Client: The target is a DUF3558 domain-containing protein from Streptomyces.

Target sequence: MIRVKRAVTTAAACLLTAAVAGCSAGEPYGYETPQDICGTAVEPDTIKPFLPPGMELKNLPHVPGSATSWGCNIKVDENLVLQVASERVGQGIDISDLADNGSLHLRNPKSETLERTSQLQIAEDGALMEIPCTGHGESYLVTKVVIGSPEHRAKSTEDQSAEITAFLRSYVPELVKQKCDA

Starting minibinder sequence: MKRYRIKSPEFFYRVKERVLSFYERNGVKWEIVGIKVDEKSGRNAKFIIRATLPDGAAYIQLKLEDGNPILMISDDSDLYKKLIRSLSDLIE

Predicted structure:
Amino acid sequence: MIRVKRAVTTAAACLLTAAVAGCSAGEPYGYETPQDICGTAVEPDTIKPFLPPGMELKNLPHVPGSATSWGCNIKVDENLVLQVASERVGQGIDISDLADNGSLHLRNPKSETLERTSQLQIAEDGALMEIPCTGHGESYLVTKVVIGSPEHRAKSTEDQSAEITAFLRSYVPELVKQKCDA
Amino acid sequence: MKRYRIKSPEFFYRVKERVLSFYERNGVKWEIVGIKVDEKSGRNAKFIIRATLPDGAAYIQLKLEDGNPILMISDDSDLYKKLIRSLSDLIE
């Protein structure tokens, strides 16, 4: 008990000092929040809710990628925490059908509106959308977003639809600039 | 999407089978990415089939809605023109 009390007292003083310094975020994170999703810029604060504590973040483009099908896996300590994928489609499809009946297993998808999307389904754990991409023979992007399993998220809450919405508001304009307006 | 009316409800699943066989014969990678079947009535079903193509993806949506069967295709390439010709006995 005396040795534990001395260690606890010393550690408590250090912990109290660390708790005061704990107002500076980032101590449980061994990596910087990225400013892009495989080269597509995003506001870092919109992806931070999906990013758990860990030592290493990897920003991994899908391989092989192409001008017509591409994506990105964000991993923290080898755990998938965010996936985005896009593909070009010649004509529009029924996104609500795909969200409701699709193999993505989206949890409680709901129709939403977002600038530059013709159809958008936001779920508790992901999103699926169609983006008109007119001008040069490509008509639409079909884009999916999936967040990591609950045990690999920064937040333990099951419903991340608000965070996904905020992410899409940052991500979609940059995706469109790169893949539709260029 | 281009829409094709299937001649009869009895042909609905036959069209699905022919689409998948056509993909297999032509070496097209495909995946069923959506399924809904109303087993109670048998009058409602939906299948969404995605194909990977060199120039993007193509989707086929097969819908049986209150006994009314429809084939929908999100592409108009020569491959899909060939598919449609091969279905001429089943679609209008």
């Amino acid at each position: 008990m005396i040795r534990v009390k001395r260690a606890v007292t010393t550690a408590a003083a250090c912990l109290l000092t660390a708790a005061v310094a704990g107002c500076s975020a980032g101590e449980p994170y061994g990596y910087e929040t990225p400013q892009d999703i495989c080269g597509t810029a995003v506001e870092p604060d919109t992806i931070k809710p999906f990013l758990p504590p860990g030592m290493e973040l990897k920003n991994l483009p899908h391989v092989p990628g192409s001008a017509t099908s591409w994506g990105c896996n964000i991993k923290v300590d080898e755990n998938l925490v965010l996936q985005v994928a896009s593909e070009r489609v010649g004509q529009g499809i029924d996104i609500s059908d795909l969200a409701d009946n699709g193999s993505l297993h989206l949890r409680n998808p709901k129709s939403e509106t977002l600038e530059r999307t013709s159809q958008l389904q936001i779920a508790e754990d992901g999103a699926l959308m169609e983006i008109p991409c007119t001008g040069h023979g490509e008509s639409y992007l079909v884009t999916k977003v999936v967040i990591g399993s609950p045990e690999h998220r920064a937040k333990s809450t099951e419903d991340q639809s608000a965070e996904i919405t905020a992410f899409l508001r940052s991500y979609v304009p940059e995706l469109v600039k790169q893949k539709c307006d260029a | 999407m281009k829409r094709y009316r299937i001649k009869s409800p009895e042909f609905f699943y036959r069209v699905k089978e022919r689409v998948l066989s056509f993909y297999e014969r032509n070496g097209v990678k495909w995946e069923i990415v959506g399924i809904k079947v109303d087993e109670k009535s048998g009058r409602n079903a939906k299948f969404i089939i995605r194909a990977t193509l060199p120039d993007g993806a193509a989707y086929i949506q097969l819908k049986l809605e209150d006994g009314n069967p429809i084939l929908m295709i999100s592409d108009d390439s020569d491959l899909y023109k060939k598919l449609i010709r091969s279905l001429s006995d089943l679609i209008e």

Consultant: Every structure and outcome here is a computed prediction, not a measurement.

Client: Would you expect R50->Y and Y59->K together to help this binder engage the target?

Consultant: No, they should hinder engagement severely. In the starting design, binder R50 on strand 3 forms a salt bridge with target E87. Binder Y59 on strand 4 hydrogen-bonds to that same glutamate and rests against target V89 and I93. The candidate has no reliable bound arrangement, and this pair alone cannot tell us which replacement is responsible.

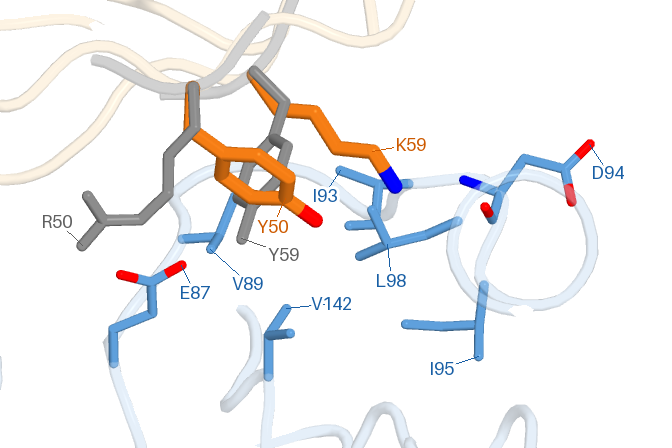
R50->Y and Y59->K overlaid on the earlier pose, with old side chains gray, new ones orange, and target residues, including E87, V89 and I93, blue. Only one of the repeated predictions is pictured each time, with dashes for its possible hydrogen bonds; the text counts only contacts that most of the models share.

Client: Does I73->V tend to improve or spoil binding?

Consultant: It is predicted to do neither. Binder I73 on strand 5 only grazes target Q91, as does the smaller valine. Binder Q61 loses its hydrogen bond to the backbone of target D94, at little apparent cost. The starting sequence remains the working design.

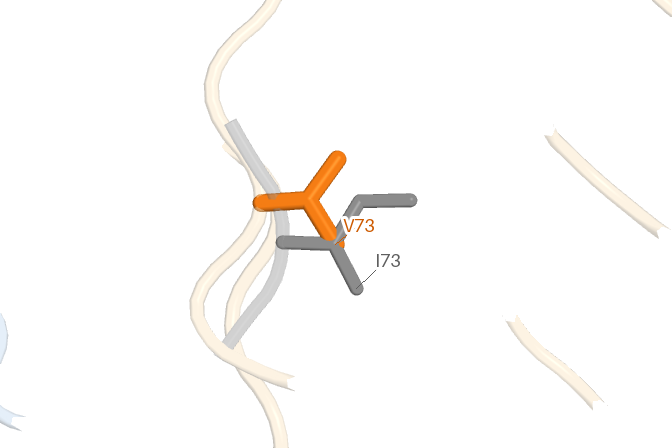
I73->V, with no target residue close enough to be drawn.

Client: Relative to the working design, would R50->N raise or lower binding?

Consultant: It is expected to lower it sharply. Asparagine is shorter than arginine and neutral, so it cannot keep the salt bridge to target E87 and may not reach that residue at all. The binder can no longer be placed with confidence.

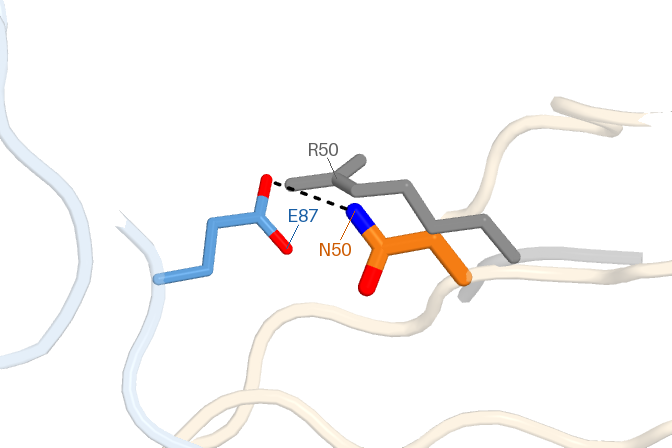
R50->N beside target E87.

Client: How does the Y59->W candidate stack up against the working design?

Consultant: Far behind in predicted binding, with no dependable docking. Tryptophan is still aromatic, but it lacks the hydroxyl that tyrosine offers target E87, and its larger rings may fit poorly against target V89 and I93.

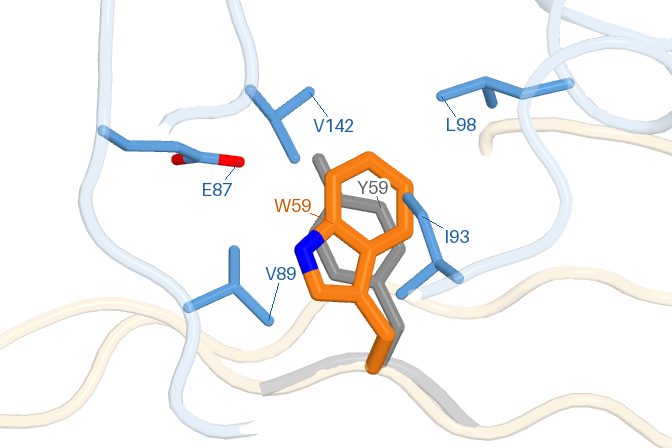
Y59->W overlaid on the earlier pose, near target E87, V89, I93 and L98.

Client: Would you expect K2->R to help engagement?

Consultant: No, predicted engagement seems unaffected, so lysine stays. Either positive side chain at this strand 1 position merely brushes target Q91. Elsewhere, binder Y59 gains contact with target L98, and binder D76 with target Q91, while binder K36 and Q61 lose their links to target N101 and D94, respectively. These shifts may cancel out.

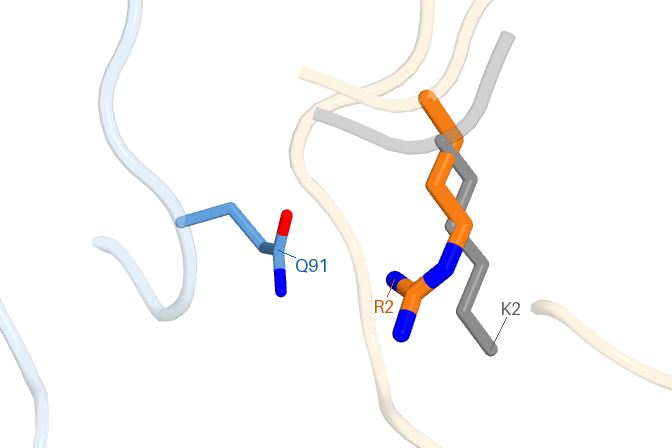
K2->R beside target Q91.

Client: Is A57->D likely to improve or spoil binding?

Consultant: It is predicted to spoil it badly. Binder A57 on strand 4 sits against target E87 and shares a backbone hydrogen bond with target R88. Aspartate would bring extra bulk and a negative charge next to the glutamate, which may be why no convincing complex emerges.

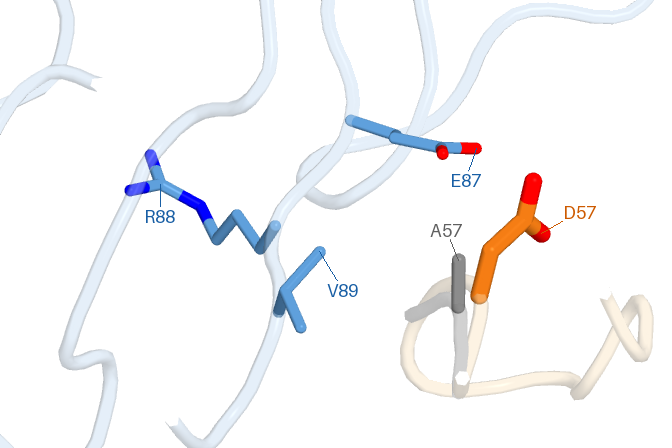
A57->D overlaid on the earlier pose, near target E87, R88 and V89.

Client: Would R50->Y by itself raise or lower binding?

Consultant: Lower it greatly, according to the prediction. The salt bridge to target E87 is no longer possible, and the binder's placement becomes uncertain. The bulky tyrosine may be poorly shaped to meet that carboxylate. This replacement is thus damaging even with binder Y59 intact, though the separate effect of Y59->K remains unknown.

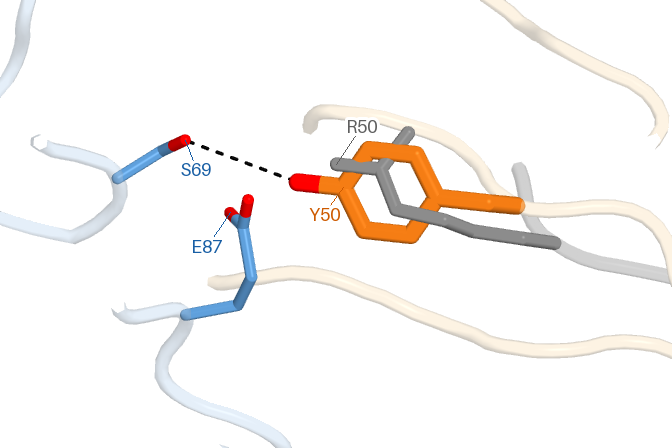
R50->Y with target S69 and E87.

Client: How does K46->G compare with the working design?

Consultant: It comes out ahead in predicted binding and is carried forward. Binder K46 on strand 3 has a salt bridge with target D97, whereas glycine makes no lasting target contact. Binder Q61 now also nestles against target D94. Removing the long side chain might let its neighbours settle, but the contacts do not really explain why giving up a salt bridge helps.

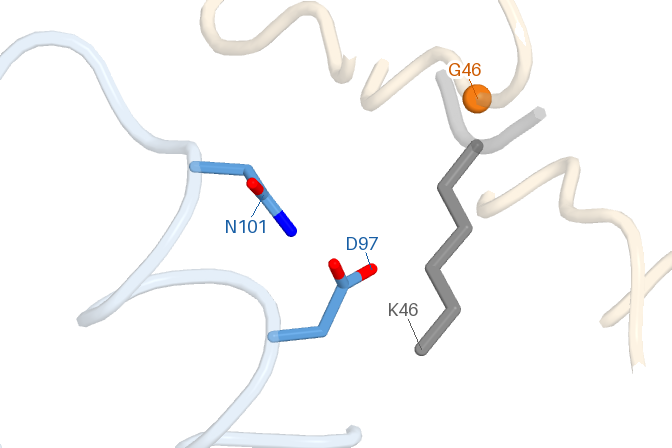
K46->G with target D97 and N101.

Client: Would you expect K36->E to help engagement?

Consultant: No, it should hinder it greatly. Binder K36 on strand 2 lies against target N101, and with glutamate there is no trustworthy bound model. One plausible reason is repulsion from target D97, about a helical turn from N101.

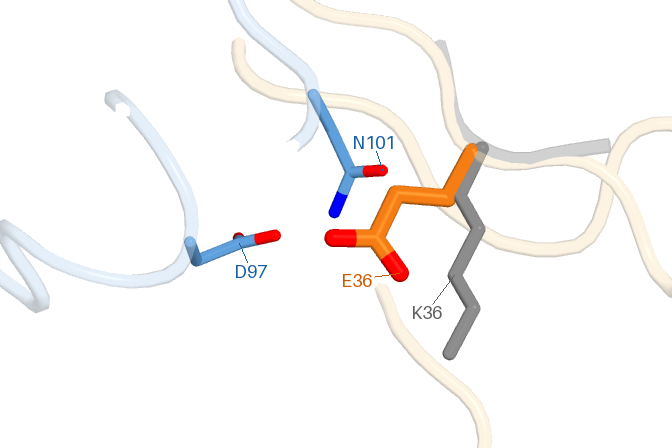
K36->E overlaid on the earlier pose, near target D97 and N101.

Client: Does I35->E tend to improve or spoil binding?

Consultant: It is predicted to improve it, and it joins the working design. Binder position 35 on strand 2 makes the same backbone hydrogen bond with target N101 before and after, so the contacts leave the gain unexplained. Adjacent side chains in a strand point opposite ways, which may be why the binder accepts glutamate at 35 but not at 36.

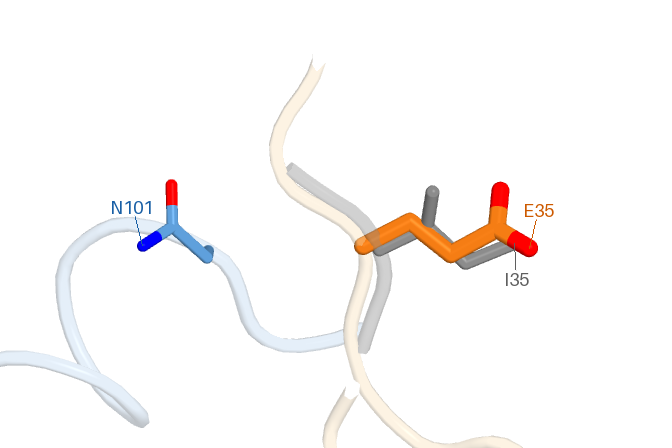
I35->E beside target N101.

Client: Relative to the working design, would R50->H raise or lower binding?

Consultant: It is expected to raise it, and the replacement is kept. In place of arginine's salt bridge, histidine hydrogen-bonds to target E87 and rests against it. Binder Y59 gains contact with target L98, while binder S74 sits less snugly against target Q91. Given the asparagine and tyrosine results, I infer that the reach and shape of the hydrogen-bond donor matter more here than a full positive charge.

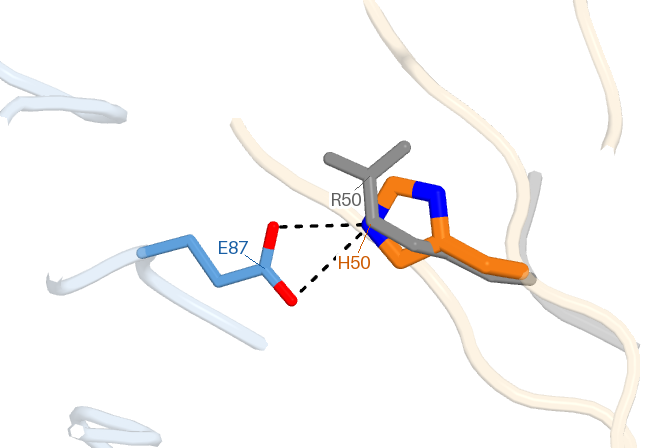
R50->H beside target E87.

Client: How does the V33->H candidate stack up?

Consultant: Far behind the working design in modelled binding. Binder position 33 on strand 2 keeps its backbone hydrogen bond with target S103, so the contacts do not account for the drop. Valine favors strand geometry, and a larger, polar histidine may support this stretch less well.

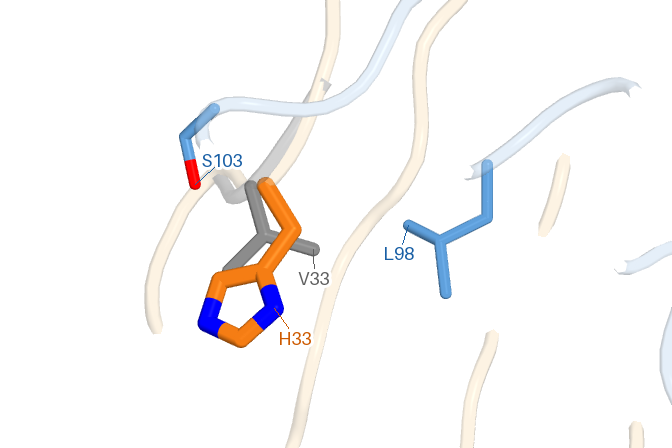
V33->H with target L98 and S103.

Client: Would you expect I48->K to help the binder engage?

Consultant: No, it should be a major hindrance. Binder I48 on strand 3 presses against the target's helical D97 and L98, and the lysine candidate finds no credible docking position. Although lysine could in principle pair with the aspartate, its charge is probably unwelcome in a close contact with leucine.

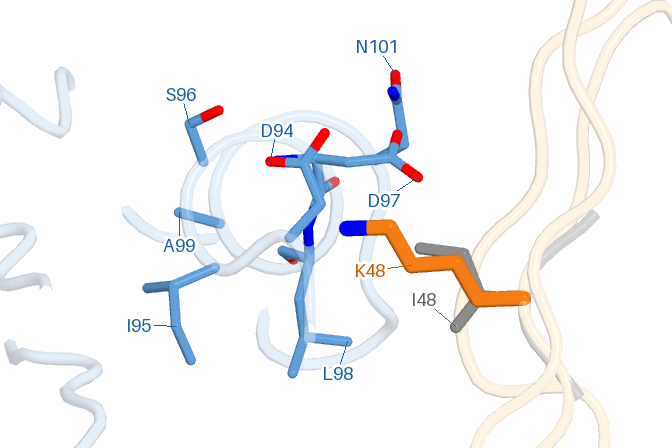
I48->K overlaid on the earlier pose, near target D94, D97, L98 and N101.

Client: Is I48->Y likely to improve or spoil binding?

Consultant: It is predicted to spoil it severely. Tyrosine hydrogen-bonds to target D97 and touches N101, but gives up isoleucine's contact with L98. Binder K63 gains a salt bridge to target D97, while binder Q61 loses its hold on target D94. Together with the lysine result, this suggests that a compact hydrophobic fit is worth more here than added polar bonds.

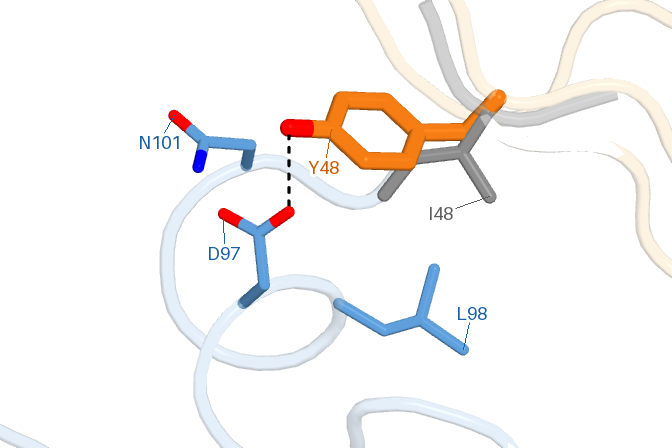
I48->Y with target D97, L98 and N101.

Client: Would S74->L raise or lower binding?

Consultant: It is expected to lower it steeply. Binder S74 lies in a loop, its backbone hydrogen-bonded to the backbone of target Q91. With leucine, no bound arrangement is well supported. The larger, nonpolar side chain may crowd the place where the two loops meet.

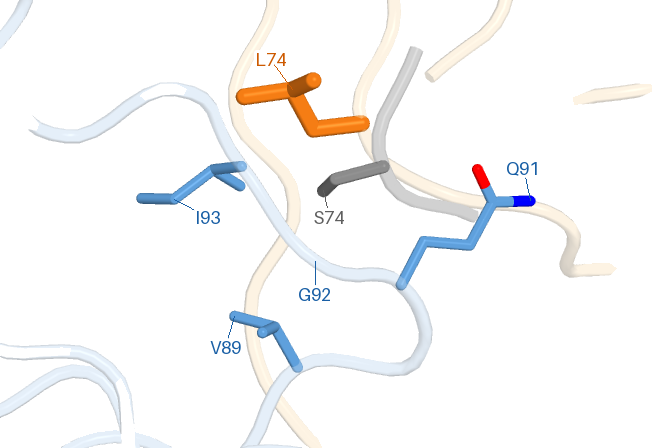
S74->L with target V89, Q91, G92 and I93.

Client: How does the candidate with K2->Q and K36->S compare with the working design?

Consultant: It is ahead in predicted binding, and both replacements are kept. In the working design, binder K2 has a backbone hydrogen bond to target Q91, which glutamine only skims. Serine at binder position 36 preserves the contact with target N101. Binder I48 now also meets N101, and binder D76 leans against target Q91. Neither replacement appears alone, so neither can take the credit.

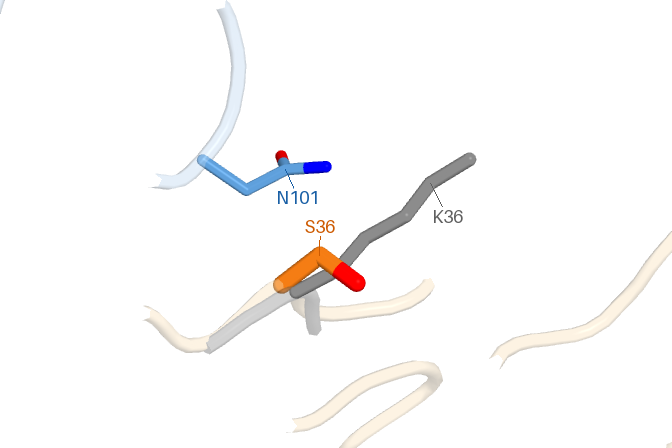
K36->S beside target N101.

Client: Which design is best overall?

Consultant: The one carrying K2->Q, I35->E, K36->S, K46->G and R50->H. Its predicted binding is far better than the start's, and its interface is modelled with confidence.

Final sequence: MQRYRIKSPEFFYRVKERVLSFYERNGVKWEIVGESVDEKSGRNAGFIIHATLPDGAAYIQLKLEDGNPILMISDDSDLYKKLIRSLSDLIE

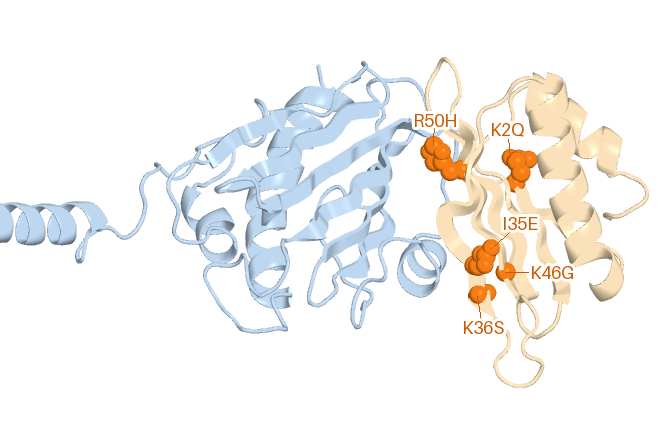
The whole final complex, with the target pale blue, the binder pale orange, and side chains that differ from the start as orange spheres.

Client: What does this target want from a binder?

Consultant: The predictions favor a sheet that combines hydrogen bonds to target E87 with a close fit against the target's hydrophobic V89, I93 and L98. On the binder, that means histidine at 50, with arginine second best, and a small alanine at 57. Tyrosine at 59 serves both the glutamate and the hydrophobic patch, while isoleucine at 48 covers the target helix.

Around this centre, binder positions 33, 35, 57 and 74 make backbone hydrogen bonds with target S103, N101, R88 and Q91, respectively. Their side chains still matter, with valine favored at 33, glutamate at 35 and serine at 74. Binder Q61 and K63 provide polar partners for target D94, though no replacement tests them, and glycine is preferred to lysine at binder position 46.

The predictions disfavor negative charge at binder positions 36 and 57, lysine or tyrosine at 48, asparagine or tyrosine at 50, and the bulkier choices of histidine at 33, tryptophan at 59 and leucine at 74.